Recognition of a RelE family toxin by a designed minibinder

A protein surface that mixes charged and nonpolar groups poses a double problem: a partner must cover the hydrocarbon while compensating the charges it withdraws from water. The target here, a bacterial RelE family toxin from a toxin-antitoxin system, offers such a site, largely helical and bordered by a strand and loops.

Target sequence: MKFVLARTKKFKKSFKKLHLKDKDEAIYIDVVSKLLNGIPLDKKYKDHLLKGNTEQYKECHLKPDLLLIYRLHKNEVQLIDIGSHSELFE

Starting binder, 64 residues: DEELREAREAFERLIERARSSGAPFDRYDFQAEAIQLFPELDEPGRVEALRLLREAWRRFEEEQ

Computed backbone of the complex, before any changes:
Amino acid sequence: MKFVLARTKKFKKSFKKLHLKDKDEAIYIDVVSKLLNGIPLDKKYKDHLLKGNTEQYKECHLKPDLLLIYRLHKNEVQLIDIGSHSELFE
Amino acid sequence: DEELREAREAFERLIERARSSGAPFDRYDFQAEAIQLFPELDEPGRVEALRLLREAWRRFEEEQ
């Protein structure tokens, strides 16, 4: 079953503010494409469930300090937010 | 490059859909739709598809 991509309003705002350069944008595209097809992410992306989160949000590291917060729900990959550690958790 | 031709055709359909929708549709909305077309491409193909996406978006902006 193929997933559908969904993005929250918060994600859209955060993503625009990042102004990702081509290299980083390509990483984002590759990772999201794999999620949509249910392909396991490479271990280097450190994909895992966020602790203490009742909504079952997951986190992966597009780069050491560029994090993607997402959730797999129903037939959707839901992109919740994106940013550095400090931007997302402080 | 049948996969790249399919990507270009899919991008053209995305433009048509955006034009007819009337809702705000920026380049990141277009990118999100196009990402759903990439899964059948290998890495070189995804790089080329990204180039085609940018070209298609530029044409869309020119028509607005």
């Amino acid at each position: 079953m193929k997933f559908v991509l969904a993005r929250t309003k918060k994600f859209k705002k955060s993503f625009k503010k990042l102004h990702l350069k081509d290299k980083d944008e390509a990483i984002y595209i590759d990772v999201v494409s794999k999620l949509l097809n249910g392909i396991p992410l490479d271990k280097k992306y450190k994909d895992h469930l966020l602790k203490g989160n009742t909504e079952q949000y997951k986190e992966c590291h597009l780069k050491p300090d560029l994090l993607l917060i997402y959730r797999l729900h129903k037939n959707e990959v839901q992109l919740i937010d994106i940013g550095s550690h400090s931007e997302l958790f402080e | 490059d049948e996969e790249l031709r399919e990507a270009r055709e899919a991008f053209e359909r995305l433009i048509e859909r955006a034009r007819s929708s009337g809702a705000p549709f920026d380049r990141y909305d277009f990118q999100a739709e196009a990402i759903q077309l990439f899964p059948e491409l290998d890495e070189p193909g995804r790089v080329e598809a990204l180039r085609l996406l940018r070209e298609a978006w530029r044409r869309f902006e020119e028509e607005q």

At the outset, the binder's second helix lies against target Ile29 and Val32 and reaches target Arg7 and Phe15, while its third helix meets target Asp22 and Asp30. All structures are computed rather than measured, as are the outcomes, which come from comparing predicted interfaces. Each variant is made from, and judged against, the parent sequence, meaning the best design so far.

1. As a result of Ala23Asp, predicted affinity toward the target is lost, and the parent sequence stands. Binder Ala23 sits in a loop with no lasting target contact, and the variant cannot be placed reliably, so the contacts do not explain the loss.

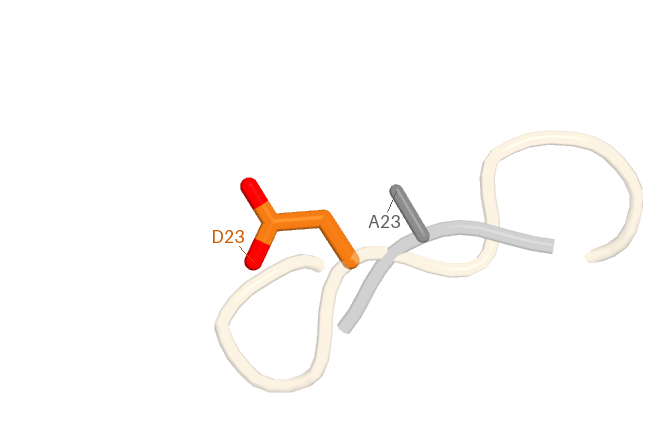
Ala23Asp overlaid on the parent's pose, with the old side chain gray and the new one orange; target residues, blue in close-ups, are too distant to appear. Here and below, any dashes link polar atoms that lie close in one sampled model; the description keeps to bonds found in a majority of the models.

2. The mutation considered here is Asp29Leu: predicted binding worsens greatly, and the parent is kept. Binder Asp29, on the second helix, forms a salt bridge with Arg7 on the target's strand. Leucine is similar in size but uncharged, and the missing ion pair may be why no dependable binding mode emerges.

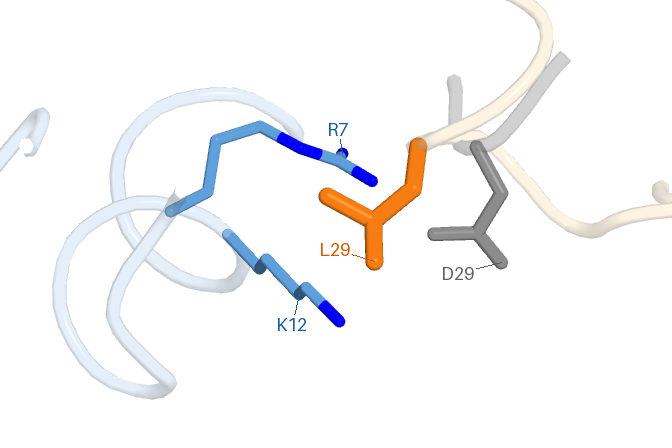
Asp29Leu overlaid on the parent's pose, with target Arg7 and Lys12.

3. If Leu50Phe is tested, it should come out ahead of the parent sequence. On the binder's third helix, leucine touches only target Ile29, whereas phenylalanine also reaches Asp22, Glu25 and Ala26. The ring probably helps by covering more of the target helix in this arrangement. The variant becomes the parent.

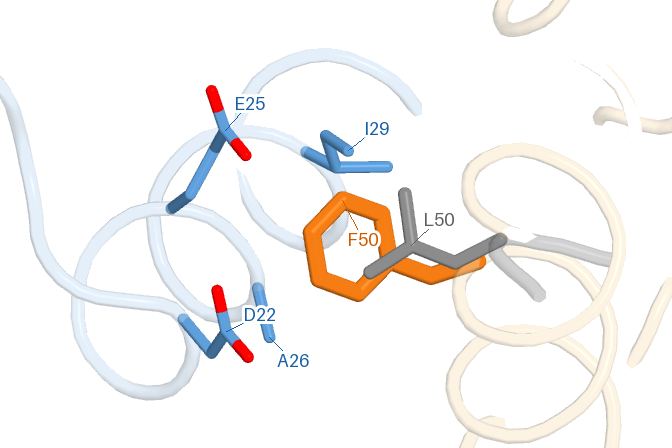
Leu50Phe with target Asp22, Glu25, Ala26 and Ile29.

4. Once Ala32Arg is introduced, binding is expected to fall far below that of the parent, which is retained. The small binder Ala32, on the second helix, rests against target Arg7. The variant has no well-defined complex, plausibly because it crowds one long cation against another.

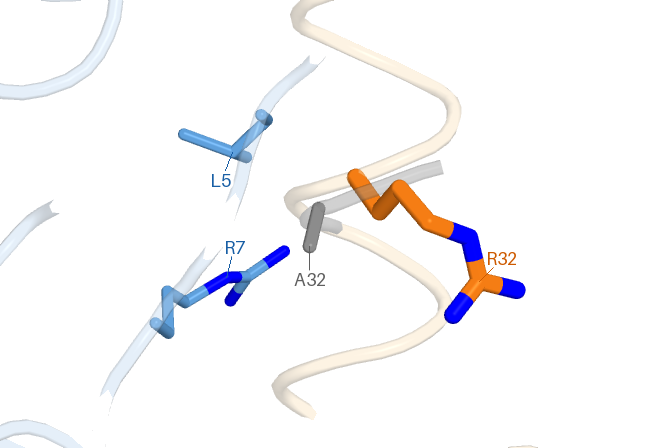
Ala32Arg with target Leu5 and Arg7.

5. Of the parent sequence and the Asp29Trp variant, the better predicted binder is by far the parent, which stays. The variant's placement is uncertain. An indole can stack against arginine, but that possibility apparently does not replace the salt bridge to target Arg7.

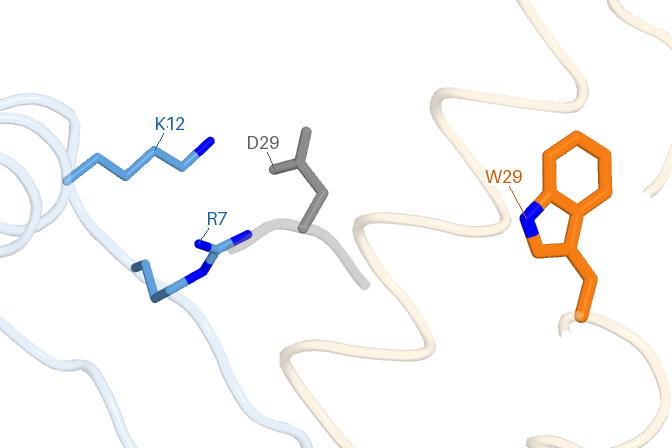
Asp29Trp overlaid on the parent's pose, with target Arg7 and Lys12.

6. Following Asp29Leu, now in the binder carrying Phe50, modelled binding is much weaker, and the mutation is again discarded. The carboxylate that pairs with target Arg7 is gone and no reliable arrangement is found, so the added ring does not seem to compensate.

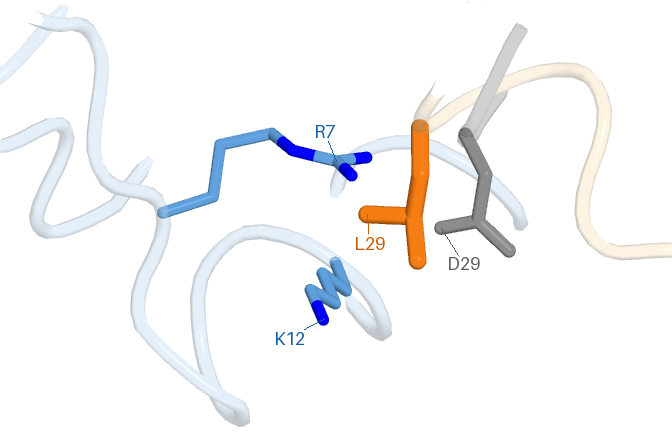
Asp29Leu overlaid on the pose of the Phe50 parent, with target Arg7 and Lys12.

7. As a result of Arg46Glu, computed affinity falls, and the parent remains. Binder Arg46, on the third helix, lies against target Asp30 and forms a salt bridge with it, although target Lys34 is close by. Glutamate might suit the lysine but would repel the aspartate. The variant's geometry is unresolved, but the result suggests that Asp30 matters more.

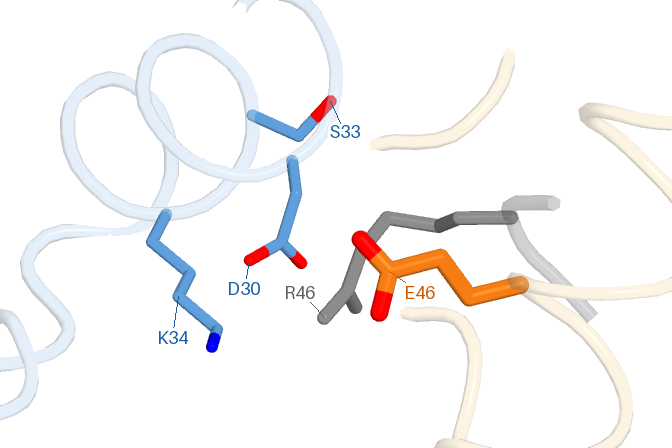
Arg46Glu with target Asp30, Ser33 and Lys34.

8. For Asp29Val, the predicted consequence is much poorer binding, and the parent is unchanged. No trustworthy complex is obtained. Leucine, tryptophan and valine differ widely in shape yet fare alike, which points to their shared inability to form a salt bridge with target Arg7.

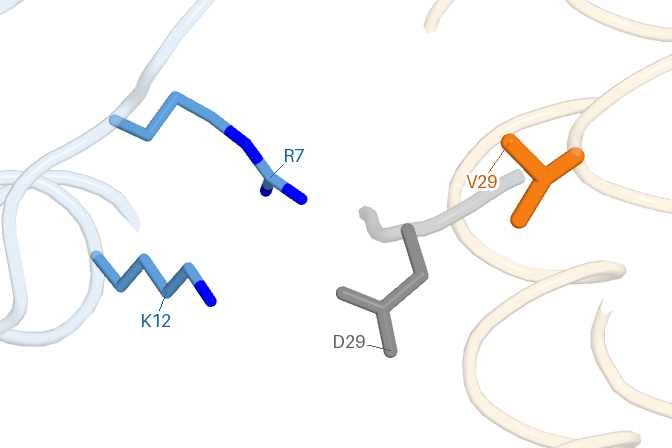
Asp29Val overlaid on the parent's pose, with target Arg7 and Lys12.

9. If Tyr28Arg is tested, it should finish far behind the parent, so it is not adopted. Binder Tyr28, on the second helix, lies against target Phe15 and Lys16 and hydrogen bonds through its backbone to Arg7. Arginine trades the ring for a positive charge among basic residues, a likely reason that the variant finds no settled position.

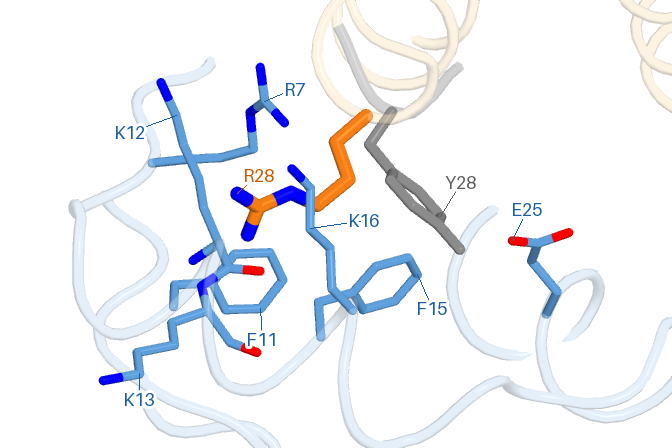
Tyr28Arg overlaid on the parent's pose, with target residues including Arg7, Lys12, Phe15 and Lys16.

10. Once Arg27His, Ala32Asn, Arg46Lys and Phe50Leu are combined, binding is expected to increase, and all four enter the parent sequence. On the second helix, binder His27 only grazes target Glu25, where arginine made a salt bridge, and Asn32 hydrogen bonds to target Arg7, which alanine merely touched. Binder Lys46 keeps the bridge to target Asp30 without the close approach to Lys34, and Leu50 reaches the same residues as phenylalanine did. The whole binder also shifts. Its Tyr28 gives up target Lys16 and the hydrogen bond to Arg7, settling against Arg7 and Lys12 and bonding to the Lys12 backbone. Its Asp26 loses a bridge to target Lys16. No single mutation can be given the credit.

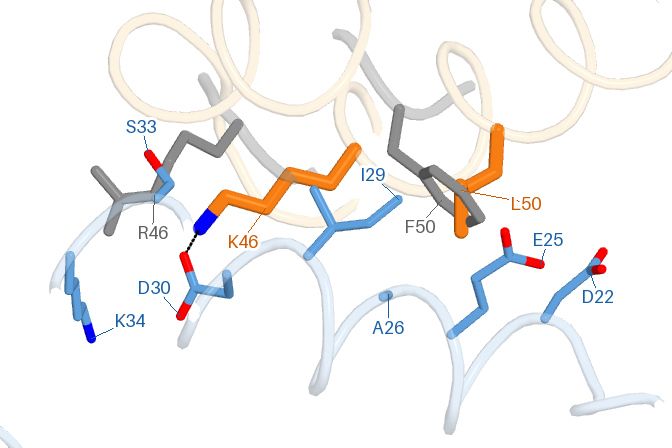
Phe50Leu and Arg46Lys with target residues including Asp22, Glu25, Ile29, Asp30 and Lys34.

11. Between this parent and its Leu50Phe variant, the prediction strongly prefers the parent, and leucine stays. Binder Leu50 already covers target Asp22, Glu25, Ala26 and Ile29, and with phenylalanine the complex becomes ill defined. The same mutation helped earlier, so its value depends on context; perhaps the shifted binder leaves no room for the ring.

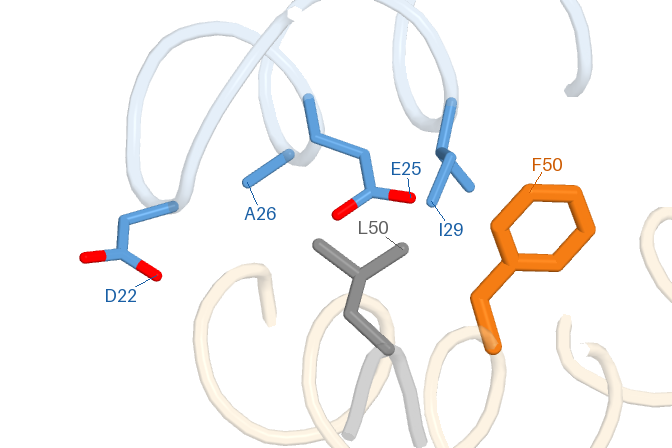
Leu50Phe in the later parent, with target Asp22, Glu25, Ala26 and Ile29.

12. Following Leu53Tyr, the binder is predicted to hold the target more strongly, and the mutation is carried forward. Binder Leu53, on the third helix, has no persistent contact, but tyrosine lies against target Glu25 and hydrogen bonds to it. Binder Gln31 also gains a hydrogen bond to Glu25. These polar links appear to outweigh the contacts lost between Gln31 and target Ile29, and between binder Leu50 and target Ala26 and Ile29.

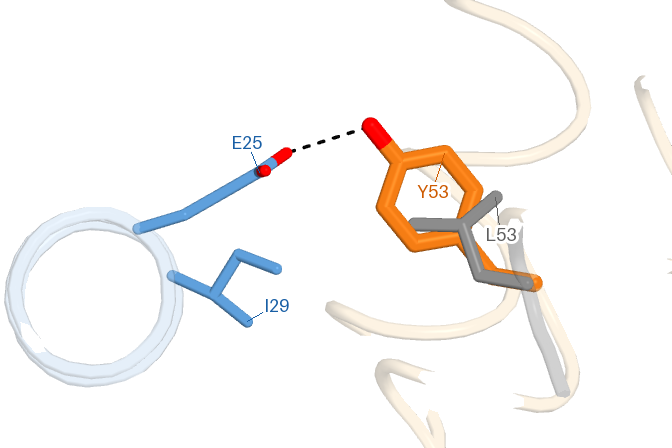
Leu53Tyr with target Glu25 and Ile29.

13. As a result of Tyr28Asp, much predicted affinity is lost, and the parent keeps its tyrosine. Aspartate forms salt bridges with target Arg7 and Lys12 but abandons Phe15 and the Lys12 backbone. The binder moves, gaining contacts through Gln36 and Lys46, while its Gln31 loses the hydrogen bond to target Glu25 and its packing against the target's own Tyr28. Since both charged replacements fare badly, the aromatic ring seems more valuable here than charge pairing.

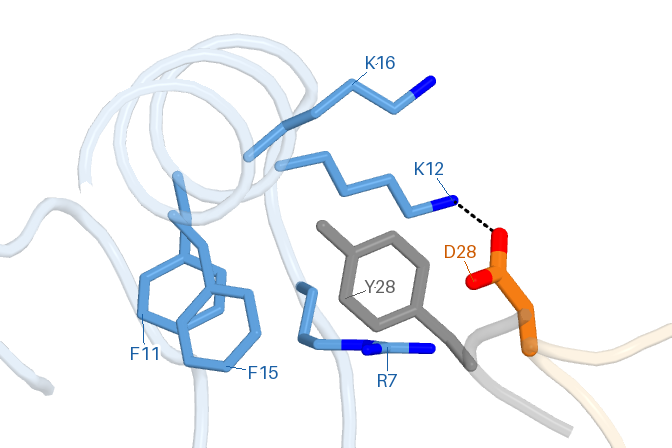
Tyr28Asp with target Arg7, Phe11, Lys12, Phe15 and Lys16.

14. Here Tyr28Arg, Ala34Leu, Phe38Asp and Leu50Ser are made together: computed binding worsens sharply, and none is kept. On the parent's second helix, Ala34 just brushes target Ile29, while Phe38 covers target Ala26, Ile29 and Asp30. Binder Leu50 touches target Asp22 and Glu25. The variant, which cannot be positioned with confidence, loses two rings and puts charges near like charges, but the individual effects are inseparable.

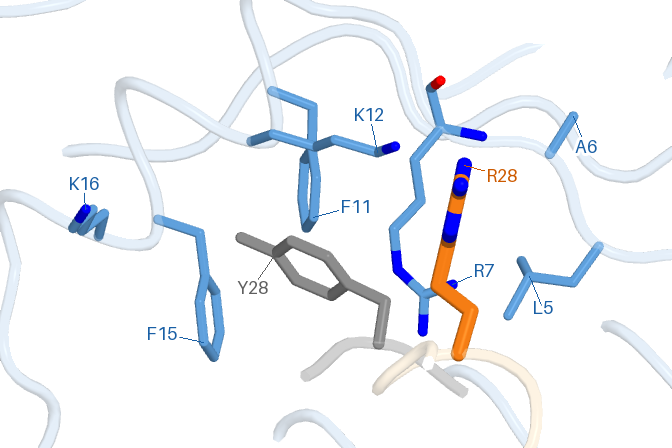
Tyr28Arg from the combined variant, overlaid on the parent's pose, with target residues including Arg7, Lys12 and Phe15.

15. If Ile35Phe is tested, it should trail the parent by a wide margin, so isoleucine remains. Binder Ile35, on the second helix, sits against target Ile29, Val32 and Ser33. Phenylalanine reaches target Leu5, Tyr28 and Leu36 as well, but the backbone hydrogen bond to Ser33 disappears and binder Lys46 approaches target Lys34. The broader contact may come at the price of a strained fit.

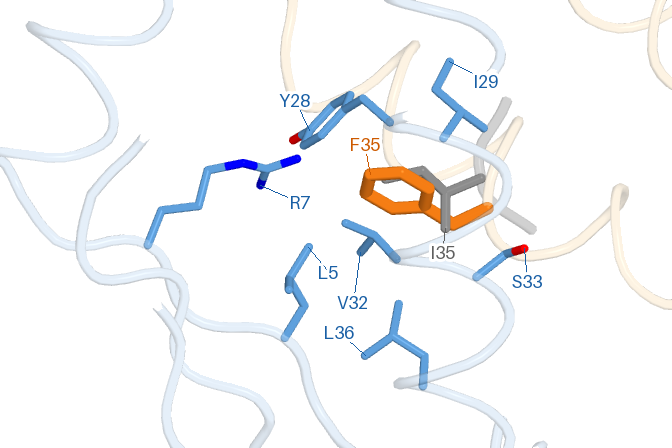
Ile35Phe with target residues including Leu5, Tyr28, Ile29, Val32, Ser33 and Leu36.

16. Once Phe38Gln is introduced, binding is expected to stay about level, and the parent is not replaced. Glutamine keeps target Ile29 and exchanges Ala26 and Asp30 for Ser33, while binder Arg54 loses a hydrogen bond to the backbone of target Leu20. This partly polar patch apparently tolerates a neutral amide in place of a ring.

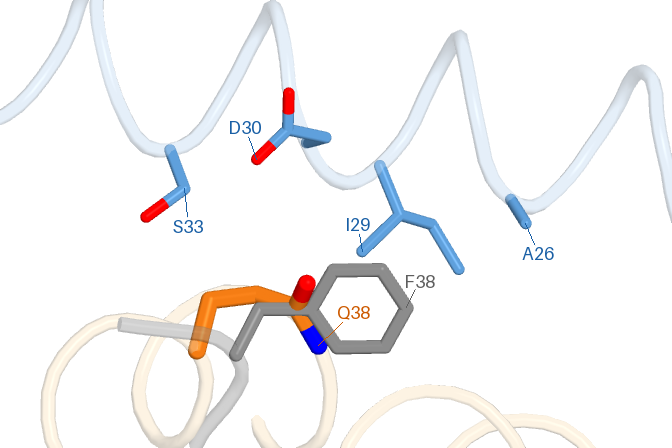
Phe38Gln with target Ala26, Ile29, Asp30 and Ser33.

17. Of the parent and the Arg54Tyr variant, the parent is much the better modelled binder and is retained. Binder Arg54, on the third helix, bridges target Asp22 and Glu25 and bonds to the Leu20 backbone. Neutral tyrosine cannot balance these carboxylates, which probably explains the lack of a convincing complex.

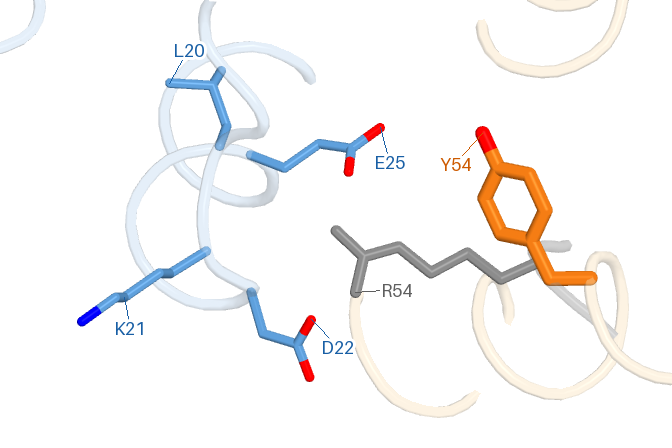
Arg54Tyr overlaid on the parent's pose, with target Leu20, Lys21, Asp22 and Glu25.

18. Following Phe38Trp, predicted binding is stronger, and the variant becomes the parent. Tryptophan preserves the contacts with target Ala26, Ile29 and Asp30, adds Ser33, and hydrogen bonds to Asp30. A broad ring bearing a donor seems to suit this patch, even though binder Ile35 and Arg54 lose their hydrogen bonds to target Ser33 and Leu20, respectively.

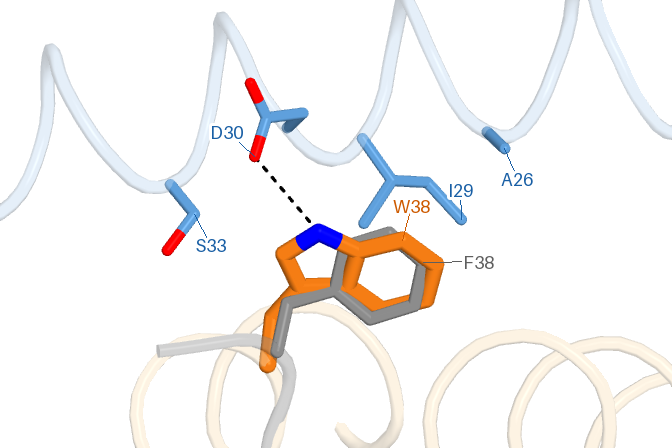
Phe38Trp with target Ala26, Ile29, Asp30 and Ser33.

19. As a result of Gln31Trp, computed affinity drops steeply, and the parent stands. Binder Gln31, on the second helix, hydrogen bonds to target Arg7, Glu25 and Tyr28. Its amide both donates and accepts, whereas the bulkier indole only donates. The variant has no clear binding mode, presumably because this network is disrupted.

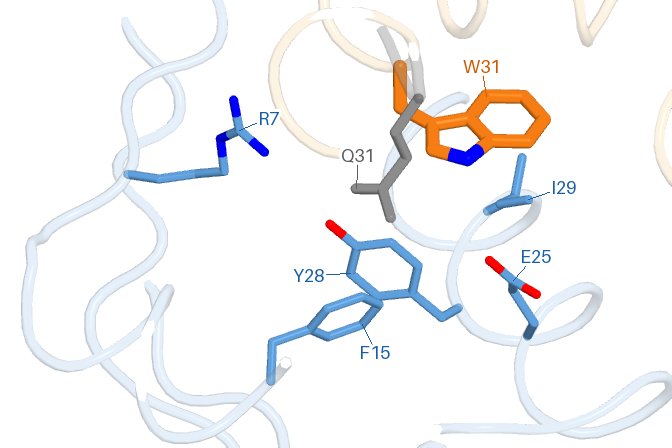
Gln31Trp with target Arg7, Phe15, Glu25, Tyr28 and Ile29.

The best design overall is variant 18, which differs from the start by Arg27His, Ala32Asn, Phe38Trp, Arg46Lys and Leu53Tyr. Its interface is modelled with confidence, and its predicted binding is far better than that of the starting binder.

Final sequence: DEELREAREAFERLIERARSSGAPFDHYDFQNEAIQLWPELDEPGKVEALRLYREAWRRFEEEQ

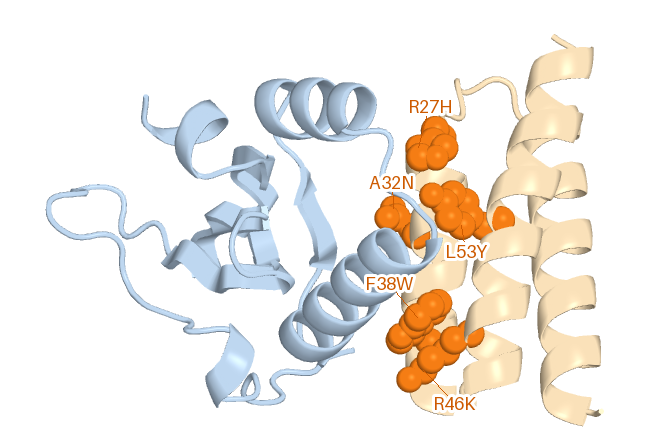
The final complex, with the target pale blue, the binder pale orange and side chains that differ from the start as orange spheres.

The predictions favor a binder with a fitted nonpolar center and complementary polar flanks. At the center, they favor a compact aliphatic residue at binder position 35, against target Ile29 and Val32, and tryptophan at 38, reaching target Asp30. On the target's basic side, they favor tyrosine at binder position 28, against target Lys12 and Phe15, and a hydrogen-bonding amide at 31. Position 32 accommodates a small, neutral side chain beside target Arg7. Aspartate is preferred at 29, although it was varied only before the binder shifted and its salt bridge is absent from the final interface. On the acidic side, the preference is for cations at 46 and 54, facing target Asp30 and the Asp22 and Glu25 pair, with tyrosine at 53 bonding to Glu25.

The predictions disfavor an acid at binder position 23 or 46, a charge of either sign at 28, arginine at 32, and aromatic replacements at 31, 35 or 54. At position 50, the favored size depends on the surrounding sequence, with leucine preferred after the shift.